# Mutating a nanobody against a cyclic nucleotide-binding domain protein

The target is a cyclic nucleotide-binding domain-containing protein from Pseudomonadota.

Target sequence: MATTVPLSACAQKPSVPPPGPGMSASTTYLHLLAKTPFFTALSRDQLQWVINHSREWSVAPGTEIAGSTRAAGSFWVLLDGGWQVEHKGRSVKAGHADPAKWYGGRDMQALGIGDTRLLATAKSYVMQIHQVDLDEMLRRGFAFGPHLDAGMKFYRSLRKQ

Starting nanobody: EVQLVESGGGLVQPGGSLRLSCAASGFTDYLYVMSWVRQAPGKGLEWIGRISPYGVTEYNPSLKSLVTISRDNSKNTLYLQMNSLRAEDTATYYCARSDLDDPDAFDIWGQGTTVTVSS

This is the structural model for those sequences.
């Protein structure tokens, strides 16, 4: 039995089930990721590292992507489409260039703003990054800082309401 | 109790380098902007620069080539690296905390550490 596997994709990610209904696996393409506002400051090698340590999902409109009970440990980035953050009966829509173009993660949860929900408002493409991988990207100097700062200001403002 | 404690000050010769530290205690919320501010003897406060929770720095343009601000979140410590020191850099150096929403409104100050640049 010839079972030799080429080393061309040396760290292939295993398949995982979608996080929930209305979500399907999607392929991340480097040239599209490079144009996504959250990632425009990254080098080609950094973009490839992101692709290798994340998962992309296609999301039907109206789908709940994450909430206080589902998103523990995951960080979400809107790549294309639109979503909204719901908090205390209010919702705020965001596109992929807005401060709320990311959601979740340890630091947002530590804000103590109470329950939130993240819902797609249109067919969307989203990236899921586990906290340990986000921590490593930051340790490697991936230039997400301005986007993270802007989003934290937004999420902190929800505490006041 | 929230405290900021500076250290690393002392006597240094002109042209030398020095790294100051600011140890934070009593808060673990990384949503704060941290700044360095100095006060030369008989002078007012001079802002040196700041660093955001995710490492975005901003510097006083007159000092930008001489200083570097960094932070180590695992040690809850802020650093100020100073190079090519001159006599006019003699001052008490403070670290200060502000809100990300209002980075110029300092709510917690350290006690300061004194740097003397002298032959």

The site is a helical surface where target G145, P146, L148 and M152 offer nonpolar contact alongside acidic D107 and D149 and basic K153, R156 and R159. Numbering is sequential along each chain, not by an antibody scheme.

All structures and changes in binding here come from computation, not experiment. Every mutation is in the nanobody, and each design is compared with the baseline, the best design so far.

## Design 1

Q: In CDR2, V56 rests on target G145 and P146; in CDR3, L100 lies against target K153. How does V56H+L100I fare?

A: It scores far below the baseline. No reliable binding pose emerges, so neither mutation can be singled out.

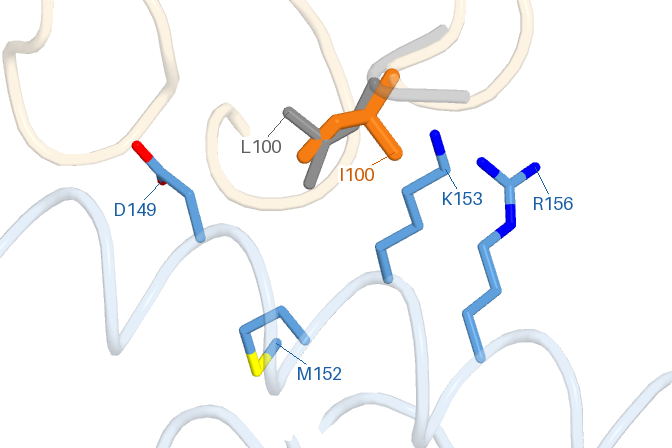
L100I near target D149, M152, K153 and R156, with the old side chain gray, the new one orange and target residues blue. These views use one predicted model apiece and draw its polar contacts as dashes; a bond that most other predictions lack is treated as absent in the text.

## Design 2

Q: Y32 in CDR1 has no consistent target contact, and P53 in CDR2 grazes target D149. What does Y32E+P53L do?

A: A large loss is predicted. The nanobody's placement becomes uncertain, perhaps because these residues support loop shape.

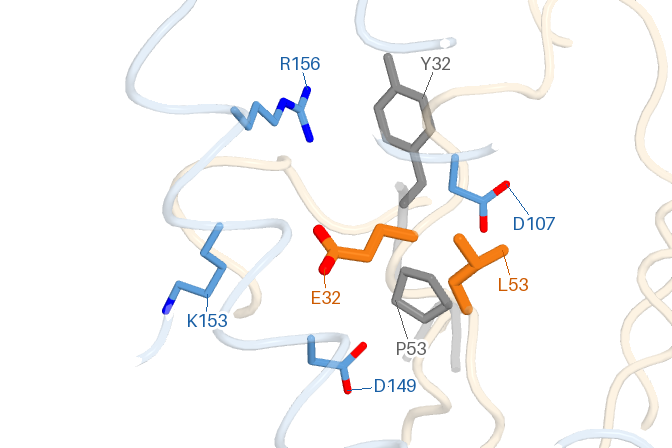
Y32E+P53L overlaid on the baseline pose, near target D107, D149, K153 and R156.

## Design 3

Q: Y54 in CDR2 hydrogen-bonds to target D107 and contacts G145, L148, D149 and M152, while binder Y32 has no regular partner. What follows from Y32R+Y54F?

A: The pair is predicted to impair binding. The complex is poorly defined, and losing the hydroxyl that can bond to D107 may contribute.

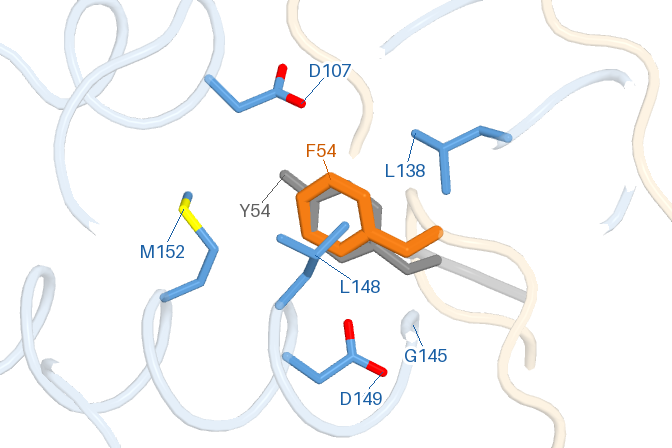
Y54F among target D107, G145, L148, D149 and M152.

## Design 4

Q: Y54 bonds to target D107, and V56 covers target G145 and P146. How does Y54F+V56N compare?

A: It is computed to be strongly unfavorable, with no dependable pose. Removing a hydrogen bond while putting an amide against a nonpolar patch could explain this.

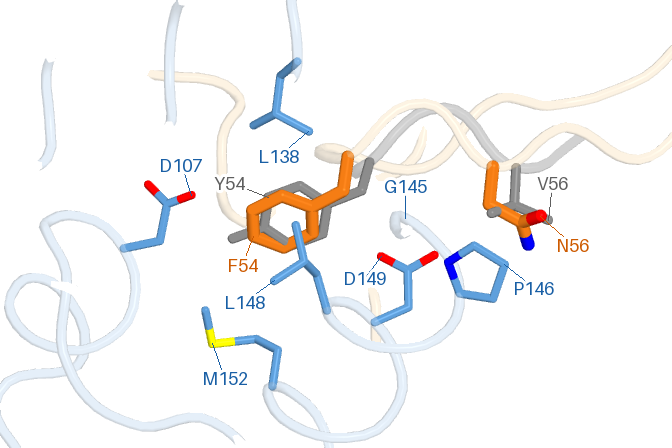
Y54F+V56N beside target D107, G145, P146 and M152.

## Design 5

Q: D101 in CDR3 only brushes target K153 and R156, and binder Y32 lacks a stable contact. What is expected of Y32D+D101S?

A: A large predicted loss results, and the docking is uncertain. Serine may forfeit attraction to the basic patch, though Y32D could also be responsible.

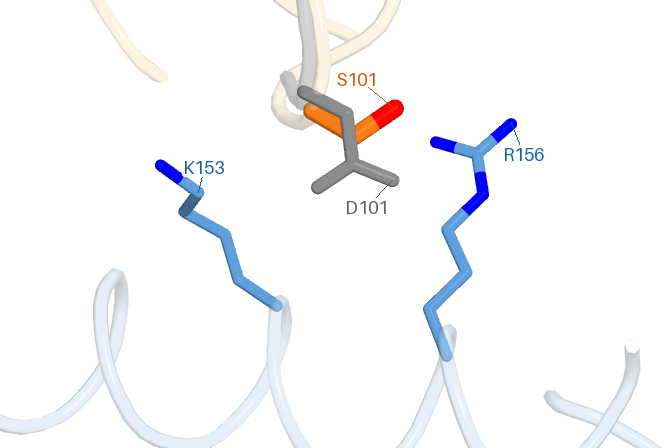
D101S overlaid on the baseline pose, near target K153 and R156.

## Design 6

Q: Y54 spans target D107 and the surface around M152, while binder D101 skims target K153 and R156. What does Y54M+D101S bring?

A: It is predicted to be severely damaging. No clear pose forms, plausibly because methionine supplies neither tyrosine's ring nor its hydroxyl, and an acidic group also disappears.

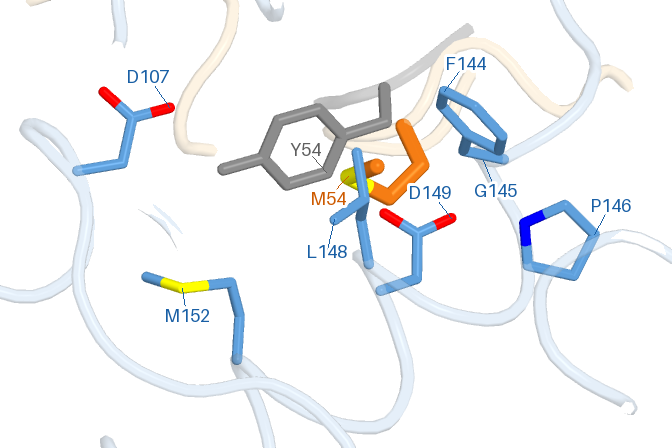
Y54M overlaid on the baseline pose, among target D107, G145, L148, D149 and M152.

## Design 7

Q: V56 meets target G145 and P146, and binder D101 lightly touches target K153 and R156. How does V56H+D101W perform?

A: It scores far below the baseline, without a trustworthy pose. Bulky, uncharged tryptophan may suit the basic patch less than aspartate, but its effect is not isolated.

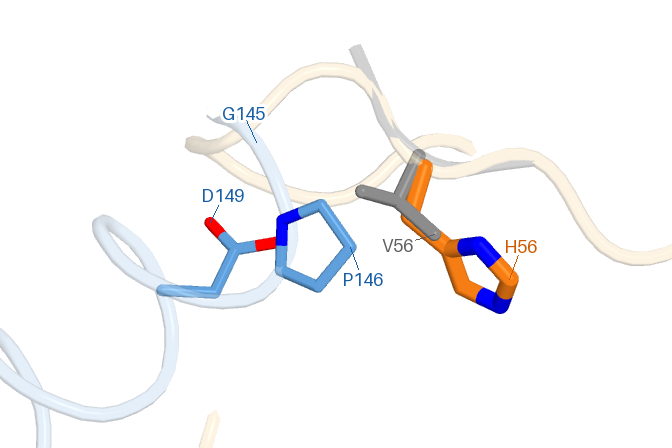
V56H overlaid on the baseline pose, beside target G145, P146 and D149.

## Design 8

Q: In CDR2, S52 and Y54 hydrogen-bond to target D149 and D107, respectively. What happens with S52F+Y54F?

A: Binding is predicted to be greatly impaired. The pose is unresolved, possibly because neither phenylalanine side chain can hydrogen-bond to an aspartate.

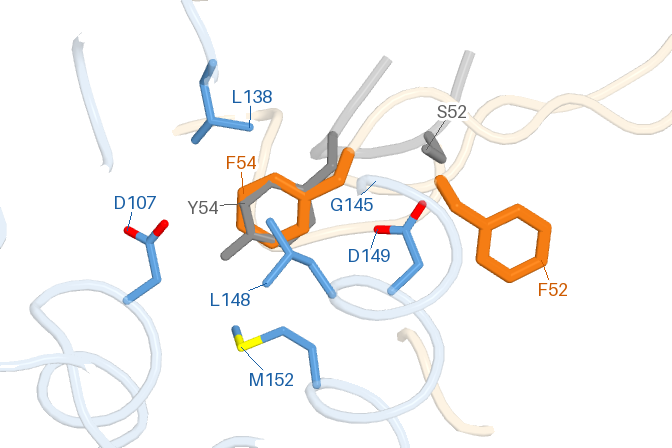
S52F+Y54F near target D107, L148, D149 and M152.

## Design 9

Q: Y32 makes no lasting contact, whereas Y54 touches target D107, D149 and their nonpolar neighbors. Where does Y32S+Y54D land?

A: It scores far below the baseline. No convincing complex appears; a carboxylate at position 54 would probably repel both target aspartates and give up the ring's packing.

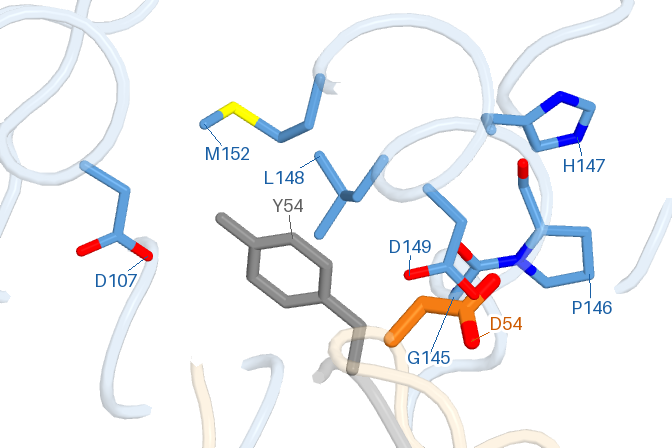
Y54D overlaid on the baseline pose, among target D107, L148, D149 and M152.

## Design 10

Q: Y30 in CDR1 has no consistent contact, and L100 leans on target K153. What is the effect of Y30I+L100I?

A: It is predicted to improve binding and becomes the baseline. I30 sits against target D107 and M152, and I100 reaches target D149 as well as K153. The branched side chains may fit these helices more closely. L100I also appears in design 1, so it does not guarantee a gain.

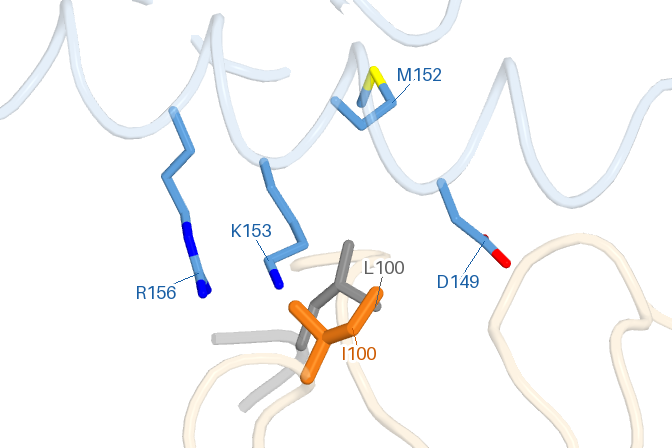
L100I beside target D149, M152, K153 and R156.

## Design 11

Q: In this baseline, I100 contacts target D149 and K153, and binder D101 forms salt bridges with target K153 and R156. How does I100D+D101Q fare?

A: The pair is computed to be highly unfavorable, leaving the pose in doubt. Shifting the negative charge by one position probably sacrifices both packing and well-placed ion pairs.

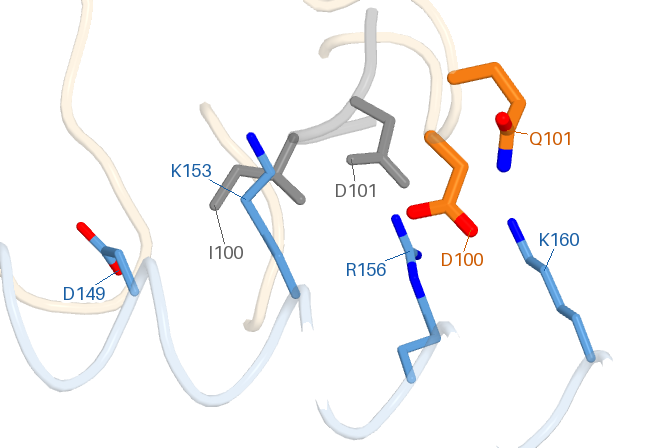
I100D+D101Q overlaid on the baseline pose, near target D149, K153 and R156.

## Design 12

Q: D29 in CDR1 forms salt bridges with target R156 and R159, and V56 rests on target G145 and P146. What comes of D29W+V56Y?

A: The predicted loss is large, with no settled pose. Tryptophan cannot replace the salt bridges, and either large ring might crowd the interface.

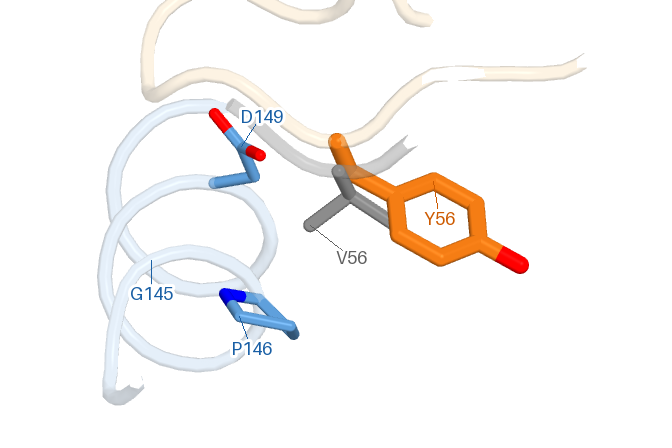
V56Y next to target G145, P146 and D149.

## Design 13

Q: Y54 keeps its packing and its bond to target D107, plus a backbone hydrogen bond with D149. V56 still meets target G145 and P146. What does Y54F+V56I do?

A: It is predicted to be very damaging, and no reliable pose is found. Every design containing Y54F scores below its baseline, which suggests that the hydroxyl matters, although Y54F is never tested alone.

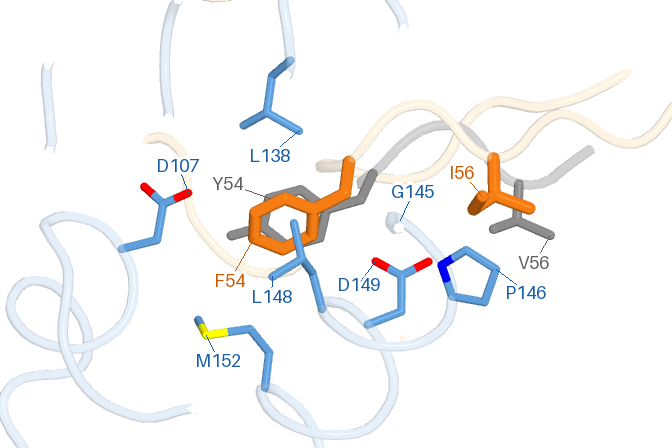
Y54F+V56I among target D107, G145, P146, D149 and M152.

## Design 14

Q: V56 lies on target G145 and P146, while D102 in CDR3 has no regular partner. How does V56H+D102N compare?

A: It is predicted to be advantageous, and both mutations carry forward. H56 touches only P146, and N102 gains no stable contact, so the contacts do not explain the result. The contrast with designs 1 and 7 suggests that the mutations accompanying V56H matter.

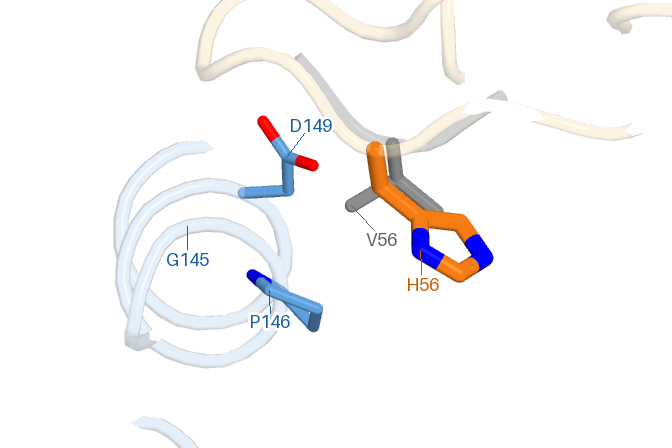
V56H beside target G145, P146 and D149.

## Design 15

Q: S52 hydrogen-bonds to target D149, and T57, also in CDR2, makes no lasting contact. What follows from S52T+T57I?

A: A predicted gain makes this the baseline. T52 keeps the bond to D149, and I57 has no consistent contact. These side chains might steady the loop, but the contacts reveal no cause.

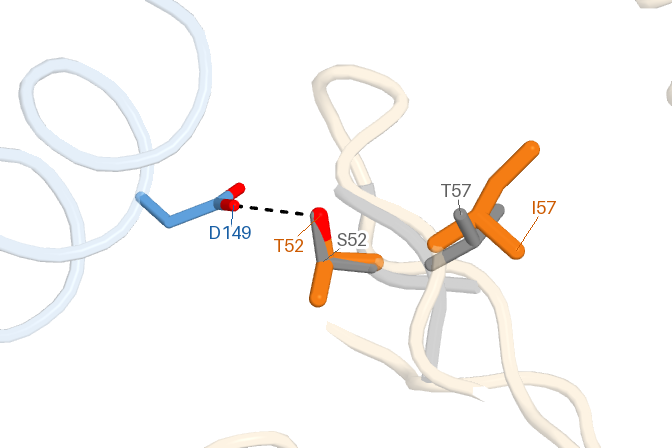
S52T+T57I with target D149.

## What the target wants

The best design carries Y30I+S52T+V56H+T57I+L100I+D102N. It scores far above the start, and its interface is predicted with confidence.

Final sequence: EVQLVESGGGLVQPGGSLRLSCAASGFTDILYVMSWVRQAPGKGLEWIGRITPYGHIEYNPSLKSLVTISRDNSKNTLYLQMNSLRAEDTATYYCARSDIDNPDAFDIWGQGTTVTVSS

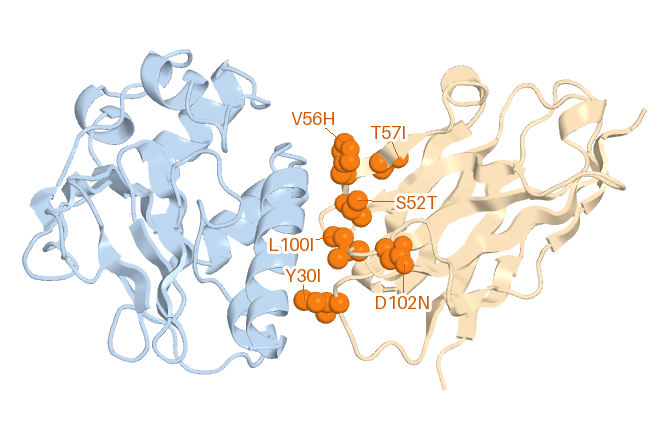
The final complex, with the target pale blue, the binder pale orange and side chains that differ from the start as orange spheres.

The predictions favor tyrosine at binder position 54, bonding to target D107 while lying across G145, L148, D149 and M152. Nearby, they favor a small hydroxyl side chain at 52 for target D149. Position 56 meets target P146 with valine or, in the later designs, histidine.

Aliphatic binder residues supply further modelled packing: I30 and L31 on target M152, and I100 on target D149 and K153. Binder D29, D99 and D101 all pair with target R156, which argues for keeping them acidic.

The predictions disfavor designs that replace Y54, put a bulky ring at 52, make 100 acidic or remove the charge at 29 or 101. Designs replacing Y32 or P53 also score lower despite little direct contact there. Because all mutations come in pairs, each single-position preference remains an inference.